# Reshaping a minibinder against a Moraxella RloB-like protein

The starting design is a 64-residue minibinder that lays two helices against an RloB-like protein from Moraxella.

Target sequence: MLKPKKIPEIVVLVEGENEQKYWDAIRFLGKTKKFNLWQATEAKIKSLLRTIKVSSQIVVIADTDQLQEINNFIHNISSLKKHCKLAPIVILQCENFEDELCYFCNCKISHLYSHFGATGIDNLKSNINKEKHLIKKLEKIKHNSSLMWSRSGKNSQKSFDDIKNLIGNHDTLIDKGIRVDFNS

Starting binder: SRAELEELLAEVLERAREIEEFLEEMLEDAEEDGEDTERIERSARFFKQFFERRARRIREALAQ

Predicted starting complex, target first:
Amino acid sequence: MLKPKKIPEIVVLVEGENEQKYWDAIRFLGKTKKFNLWQATEAKIKSLLRTIKVSSQIVVIADTDQLQEINNFIHNISSLKKHCKLAPIVILQCENFEDELCYFCNCKISHLYSHFGATGIDNLKSNINKEKHLIKKLEKIKHNSSLMWSRSGKNSQKSFDDIKNLIGNHDTLIDKGIRVDFNS
Amino acid sequence: SRAELEELLAEVLERAREIEEFLEEMLEDAEEDGEDTERIERSARFFKQFFERRARRIREALAQ
């Protein structure tokens, strides 16, 4: 009979199942949920937030291939910030999970296809999700998981430059976490 | 502007302190209860490095 404990939670909002698989495979703390902040309506944000304690730390892992929705994304980040005591931590992918893998394996997408026995992007995503030893398989092509998502804006692809230009042209309130990622 | 970058650096450092304290409390609770601490320790290292990189980038921008 264990006494109840207040346990703060980390909630990780991700774009797809591959990020959920990877987060679990690297043994990080946090409950992952698929949630698209670029496309979410106010009703969907409110519904999500009813499931998240105000004491939780929200972590966001988001693609940057939907930049036309940047105003909605920023608005939704602000809603997360207002809900939780801790401001959300935002990790931006340049441009998506597969691009981050290619960068941190120092390979092209075709190499990922052959490494996972995939014939295209959908098959690659499926095979990544099925992999029982994902990190060990990635290590065979020189992946260092301790460096994942460490890419700076100075070395970023075009999408980070587009994000920096877009933010510089807005008068709206911008989550400072997003600005920190873009200004570096 | 320089003033904006200094403000951002202060916020990054405060955010780093907040997540560090959050995870340290979880670590202490897990140790007290005899629970596995691996996920907490890995996350603590990740977020420490994450915010150290952000702070370094801002300091480099300030040095220009």
């Amino acid at each position: 009979m264990l006494k109840p404990k207040k346990i703060p939670e980390i909630v990780v909002l991700v774009e797809g199942e591959n990020e959920q698989k990877y987060w679990d495979a690297i043994r990080f703390l946090g409950k992952t949920k698929k949630f698209n902040l670029w496309q979410a309506t106010e009703a969907k944000i409110k519904s999500l937030l009813r499931t998240i304690k105000v004491s939780s730390q929200i972590v966001v892992i988001a693609d940057t291939d939907q930049l036309q929705e940047i105003n909605n994304f920023i608005h939704n980040i602000s809603s997360l910030k207002k809900h939780c005591k801790l401001a959300p931590i935002v990790i931006l992918q340049c441009e998506n999970f597969e691009d981050e893998l290619c960068y941190f394996c120092n390979c092209k997408i075709s190499h990922l296809y052959s490494h996972f026995g995939a014939t295209g992007i959908d098959n690659l995503k499926s095979n990544i999700n099925k992999e029982k030893h994902l990190i060990k398989k990635l290590e065979k092509i020189k992946h260092n998981s301790s460096l994942m998502w460490s890419r700076s804006g100075k070395n970023s692809q075009k999408s980070f430059d587009d994000i920096k230009n877009l933010i510089g042209n807005h008068d709206t309130l911008i989550d400072k976490g997003i600005r920190v990622d873009f200004n570096s | 502007s320089r003033a904006e970058l200094e403000e951002l650096l202060a916020e990054v450092l405060e955010r780093a302190r907040e997540i560090e304290e959050f995870l340290e409390e979880m670590l202490e609770d897990a140790e007290e209860d005899g629970e596995d601490t691996e996920r907490i320790e890995r996350s603590a290292r990740f977020f420490k490095q994450f915010f150290e990189r952000r702070a370094r980038r801002i300091r480099e921008a300030l040095a220009q």

The binder's first helix runs past the target's Pro8, Gln57 and Lys176. Its second sets phenylalanines against the target's Phe28, Val59, Ile89, Ile91 and Trp149, with arginines on either side reaching acidic residues and exposed backbone. All structures and binding effects described here are computed predictions, not measurements.

## Step 1: Arg39Tyr and Phe46Met

The binder's Arg39 forms a salt bridge with the target's Asp24, hydrogen-bonds to the Phe28 backbone and lies against Arg27 through Leu29. Phe46 rests on the target's Phe28, Ile91 and Trp149. Looking at this pair, the predicted binding verdict is strongly unfavorable. No reliable pose emerges. Losing either the charge or the aromatic packing could be responsible.

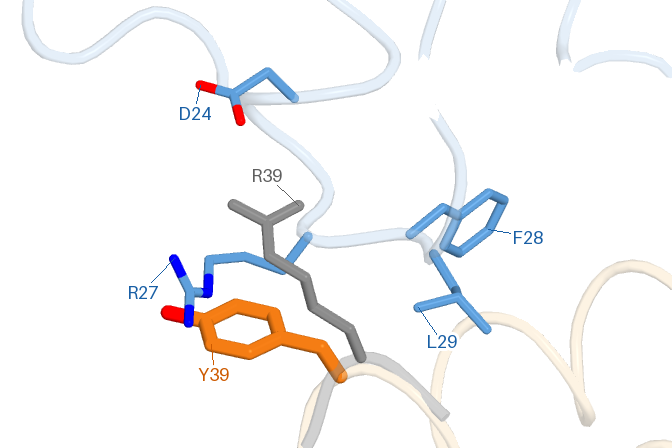
Arg39Tyr, overlaid on the earlier pose near Asp24, Arg27, Phe28 and Leu29, with the old side chain gray, the new one orange and target residues blue. In every panel, a dashed line is a polar contact in that particular model; the text follows the consensus of the predictions, so the two can differ.

## Step 2: Arg39Thr

The same arginine, which bridges to the target's Asp24, now changes alone. The Arg39Thr variant, set against the running best, is a weaker predicted binder. Threonine still touches the target's Phe28 and Leu29 but loses the salt bridge and backbone hydrogen bond. These probably outweigh any repulsion between Arg39 and the target's nearby Arg27.

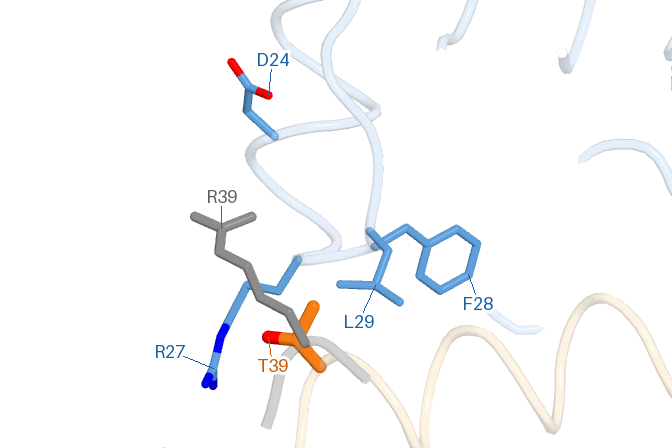
Arg39Thr beside the target's Asp24, Arg27, Phe28 and Leu29.

## Step 3: Arg54Glu

The binder's Arg54 hydrogen-bonds to the backbone of the target's Val90 and Gly177, leans on Val180 and pairs with Asp181. For Arg54Glu, predicted binding is lower. Glutamate finds the target's Arg179 but gives up the original contacts. Unable to donate hydrogen bonds to backbone carbonyls, and charged like Asp181, it seems poorly suited here.

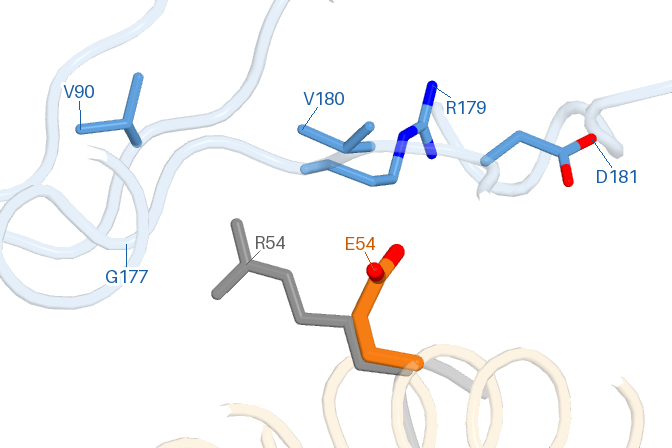
Arg54Glu with the target's Val90, Gly177, Arg179, Val180 and Asp181.

## Step 4: Phe22His and Phe51Leu

The binder's Phe22 sits against the target's Pro8, Ile10, Gln57 and Leu86, while Phe51 covers Ile89. Carrying both mutations, the binder is severely impaired in predicted binding. Its placement becomes uncertain. A polar ring at 22 or reduced bulk at 51 might weaken hydrophobic packing, but their effects cannot be separated.

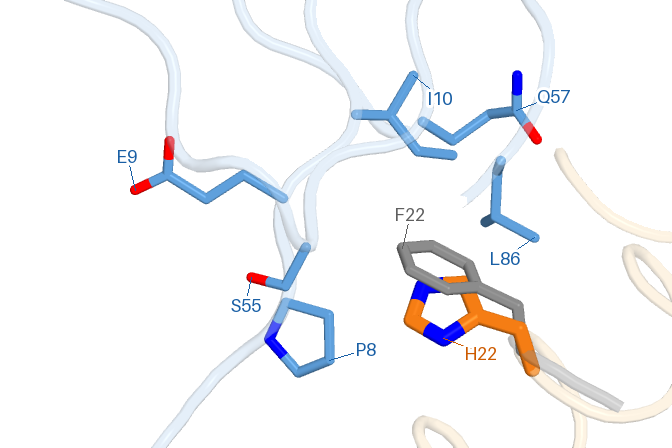
Phe22His, overlaid on the earlier pose near the target's Pro8, Ile10, Gln57 and Leu86.

## Step 5: Arg15Trp and Glu38Trp

The binder's Arg15 hydrogen-bonds to the target's Ala87 backbone, and Glu38 pairs with the target's Arg27. After these mutations, the binder is predicted to hold on far more loosely than the running best does. The model settles on no dependable arrangement. Either bulky ring may fit badly where a flexible, charged side chain made a polar contact.

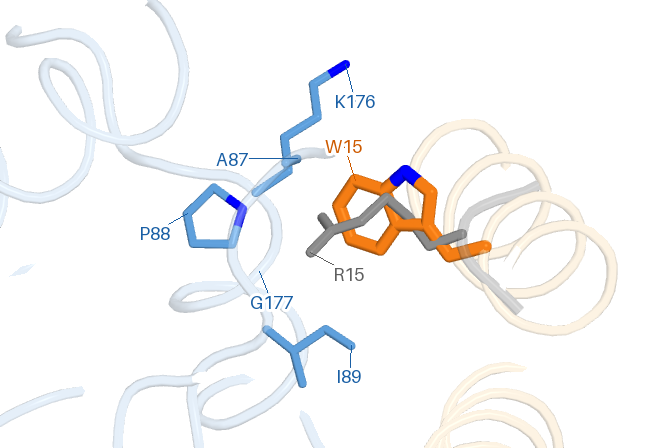
Arg15Trp, overlaid on the earlier pose near the target's Ala87, Pro88 and Ile89.

## Step 6: Phe22Leu

Phe22, lying on the target's Pro8, Ile10, Gln57 and Leu86, now changes by itself. Looking at Phe22Leu, the predicted verdict is favorable, and this becomes the running best. Leucine keeps only Pro8 and Gln57, and the binder's Arg15 loses its backbone hydrogen bond. These losses do not explain the gain, though a smaller nonpolar side chain may let the helix seat more comfortably.

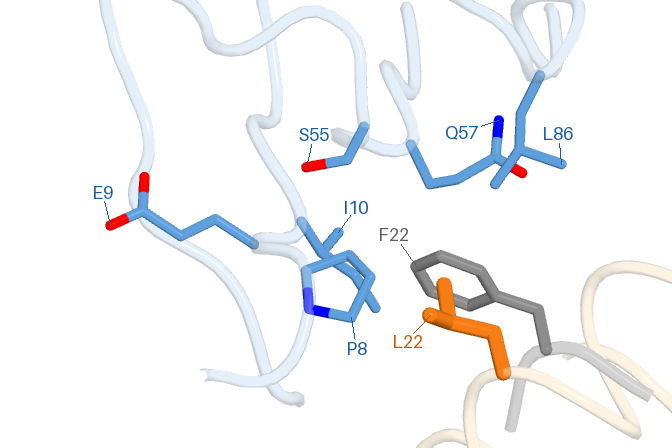
Phe22Leu among the target's Pro8, Ile10, Gln57 and Leu86.

## Step 7: Glu7Gln

In the running best, the binder's Glu7 forms a salt bridge with the target's Lys176. The Glu7Gln variant is predicted to be an equivalent binder and is not kept. Glutamine makes no lasting target contact, suggesting that this peripheral charge pair contributes little.

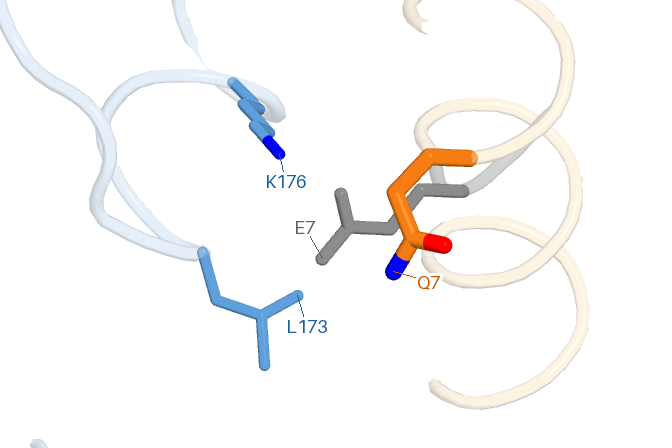
Glu7Gln near the target's Leu173 and Lys176.

## Step 8: Arg15Gln and Glu25Arg

The binder's Arg15 now only grazes the target's Ala87, and Glu25 only grazes Ile7. For this pair, predicted binding is higher, and both mutations are carried forward. Gln15 hydrogen-bonds to the backbone of the target's Ala87 and Pro88 and rests on Ile89, while Arg25 brushes Pro8. The shorter amide plausibly suits that stretch of backbone, but neither mutation is tested alone.

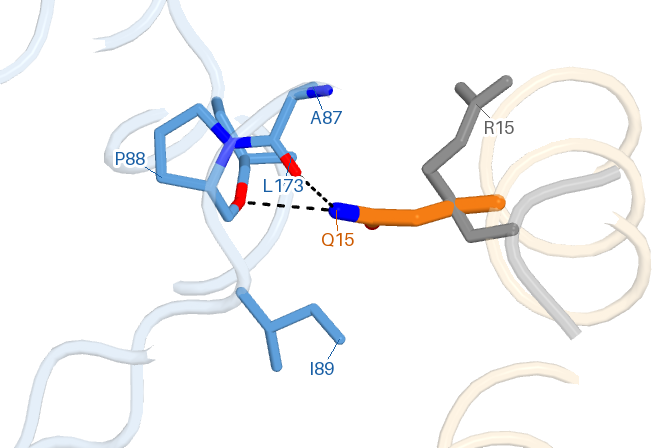
Arg15Gln beside the target's Ala87, Pro88 and Ile89.

## Step 9: Glu31Arg

The binder's Glu31 has no persistent contact with the target. Carrying Glu31Arg, the binder is essentially unchanged in predicted binding, so glutamate stays. Arginine also finds no partner, which probably explains why reversing the charge matters so little.

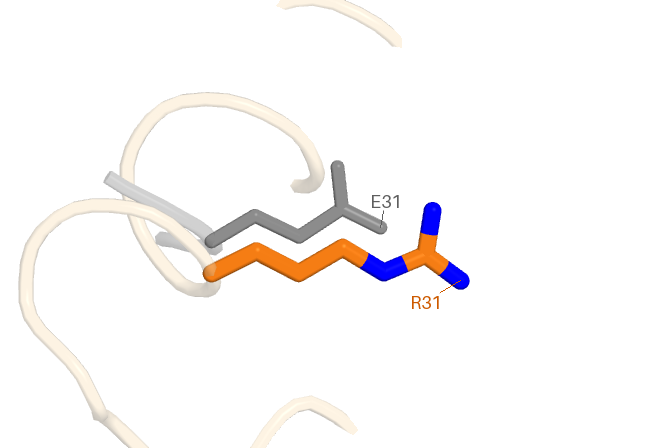
Glu31Arg, with no target residue close enough to draw.

## Step 10: Glu11Gly

The binder's Glu11 lies against the target's Lys176. After Glu11Gly, the binder is expected to hold on about as tightly as the running best does, and the mutation is dropped. Glycine hardly reaches the lysine, again suggesting that this edge supplies little binding.

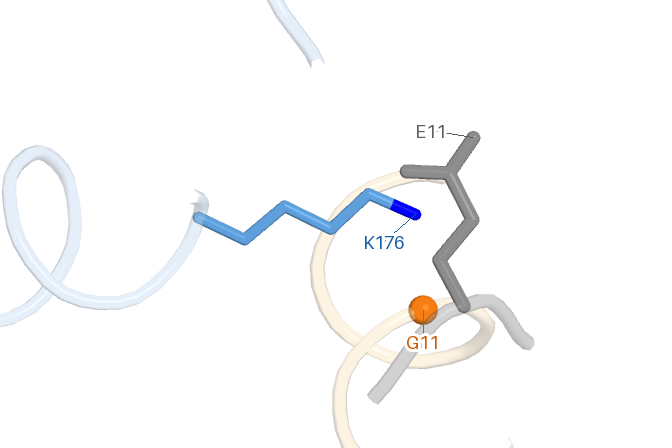
Glu11Gly near the target's Lys176.

## Step 11: Ile40Thr

The binder's Ile40 rests on the target's Leu29. Looking at Ile40Thr, the predicted verdict is neutral, and isoleucine remains. Threonine only skims Leu29. The binder's Met26 and Arg39 also contact that leucine in the running best, which may make this packing dispensable.

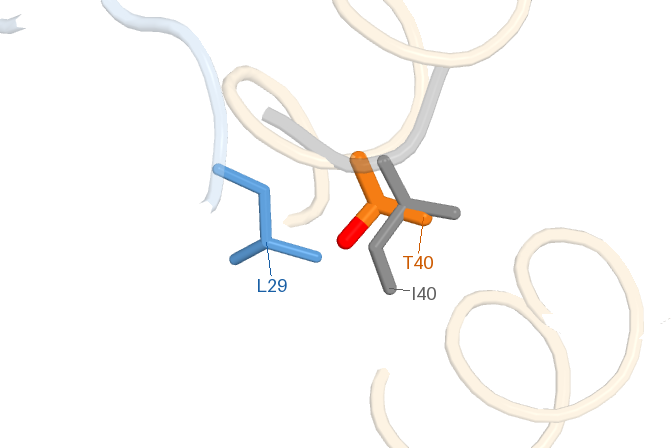
Ile40Thr beside the target's Leu29.

## Step 12: Val12Ile

The binder's Val12 makes no regular target contact. The Val12Ile variant is a comparable binder in the predictions and is set aside. Isoleucine does not engage the target either, so its extra carbon apparently adds nothing useful.

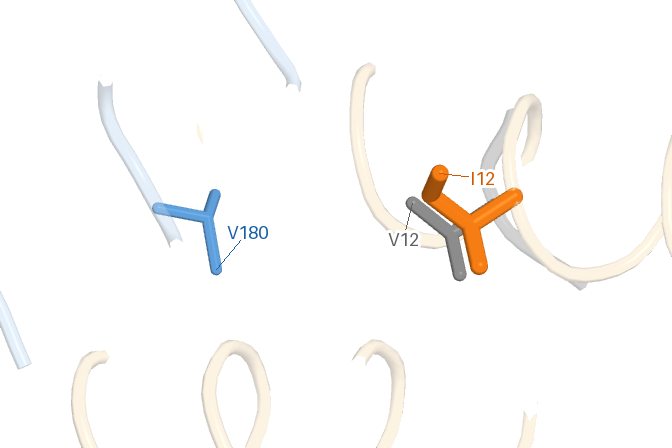
Val12Ile with the target's Val180.

## Step 13: Met26His

The binder's Met26 nestles against the target's Ile7 and Leu29. For Met26His, predicted binding is higher, making this the running best. Histidine preserves that packing and adds a hydrogen bond to the target's Pro8 backbone. The binder's Arg25 now also hydrogen-bonds to the target's Lys6 backbone and lies on Pro8. Together these probably secure the target's N-terminal loop in a way methionine cannot.

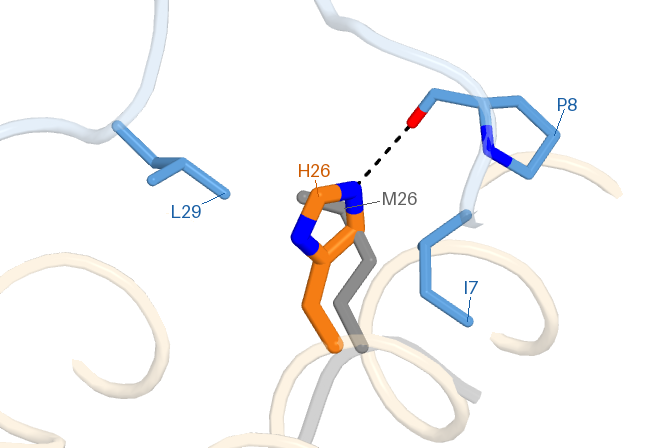
Met26His with the target's Ile7, Pro8 and Leu29.

## Step 14: Glu38Tyr and Ser43Trp

The binder's Glu38 lies against the target's Arg27 in a salt bridge, and Ser43 hydrogen-bonds to the target's Leu29 backbone. Carrying both mutations, the binder is greatly impaired in predicted binding. Tyr38 loses touch with the target. Trp43 retains a backbone hydrogen bond and packs against the target's Trp23, Phe28 and Leu29, but the binder's Arg39 loses its salt bridge to Asp24. The large ring may disturb this polar network, although losing Glu38 could matter as much.

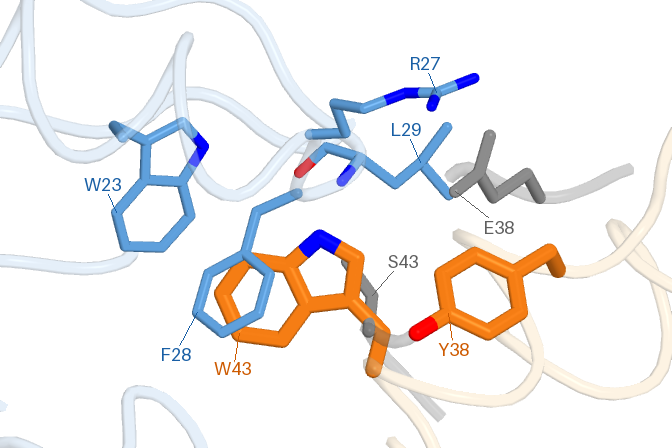
Ser43Trp and Glu38Tyr around the target's Trp23, Arg27, Phe28 and Leu29.

## Step 15: Arg42Glu and Arg53Asn

The binder's Arg42 lies along the target's Arg27 and Phe28, and Arg53 rests on Ser150. After these mutations, the binder is predicted to hold on more loosely than the running best does. Glu42 keeps only Phe28, forming no salt bridge with Arg27, and Asn53 scarcely reaches Ser150. Shortening either side chain may cost useful packing.

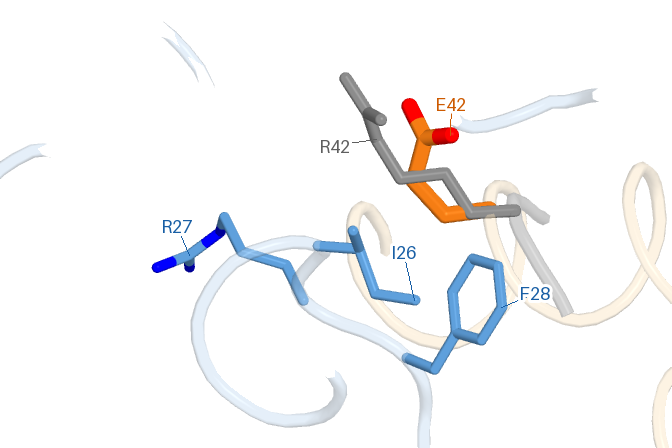
Arg42Glu beside the target's Ile26, Arg27 and Phe28.

## The resulting design

The best design carries Arg15Gln, Phe22Leu, Glu25Arg and Met26His, all in the first helix. It is predicted to bind far better than the start, with a confidently modelled interface.

Final binder: SRAELEELLAEVLEQAREIEELLERHLEDAEEDGEDTERIERSARFFKQFFERRARRIREALAQ

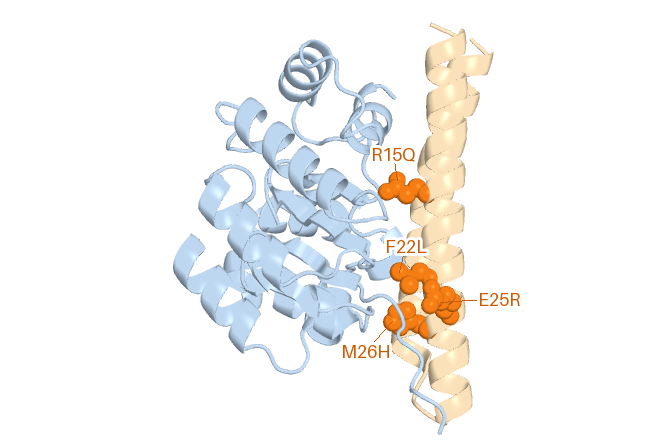
The final complex, with the target pale blue, the binder pale orange and the side chains that differ from the start as orange spheres.

## What this target wants

The predictions favor arginine at binder positions 39 and 54, where it reaches both backbone and the target's Asp24 or Asp181. Between them, binder phenylalanines 46, 47, 50 and 51 cover the hydrophobic patch, though none is tested alone.

On the first helix, they favor moderate nonpolar bulk at 22 and side chains that hydrogen-bond to target backbone: histidine at 26 and, as a pair, glutamine at 15 with arginine at 25. Binder positions 7, 11, 12, 31 and 40 tolerate the changes tried.

They disfavor shortening Arg39 or reversing the charge of Arg54. With less certainty, because these mutations come in pairs, they also disfavor large aromatics at 15, 38, 39 and 43, histidine at 22 with leucine at 51, and shortening Arg42 and Arg53 together.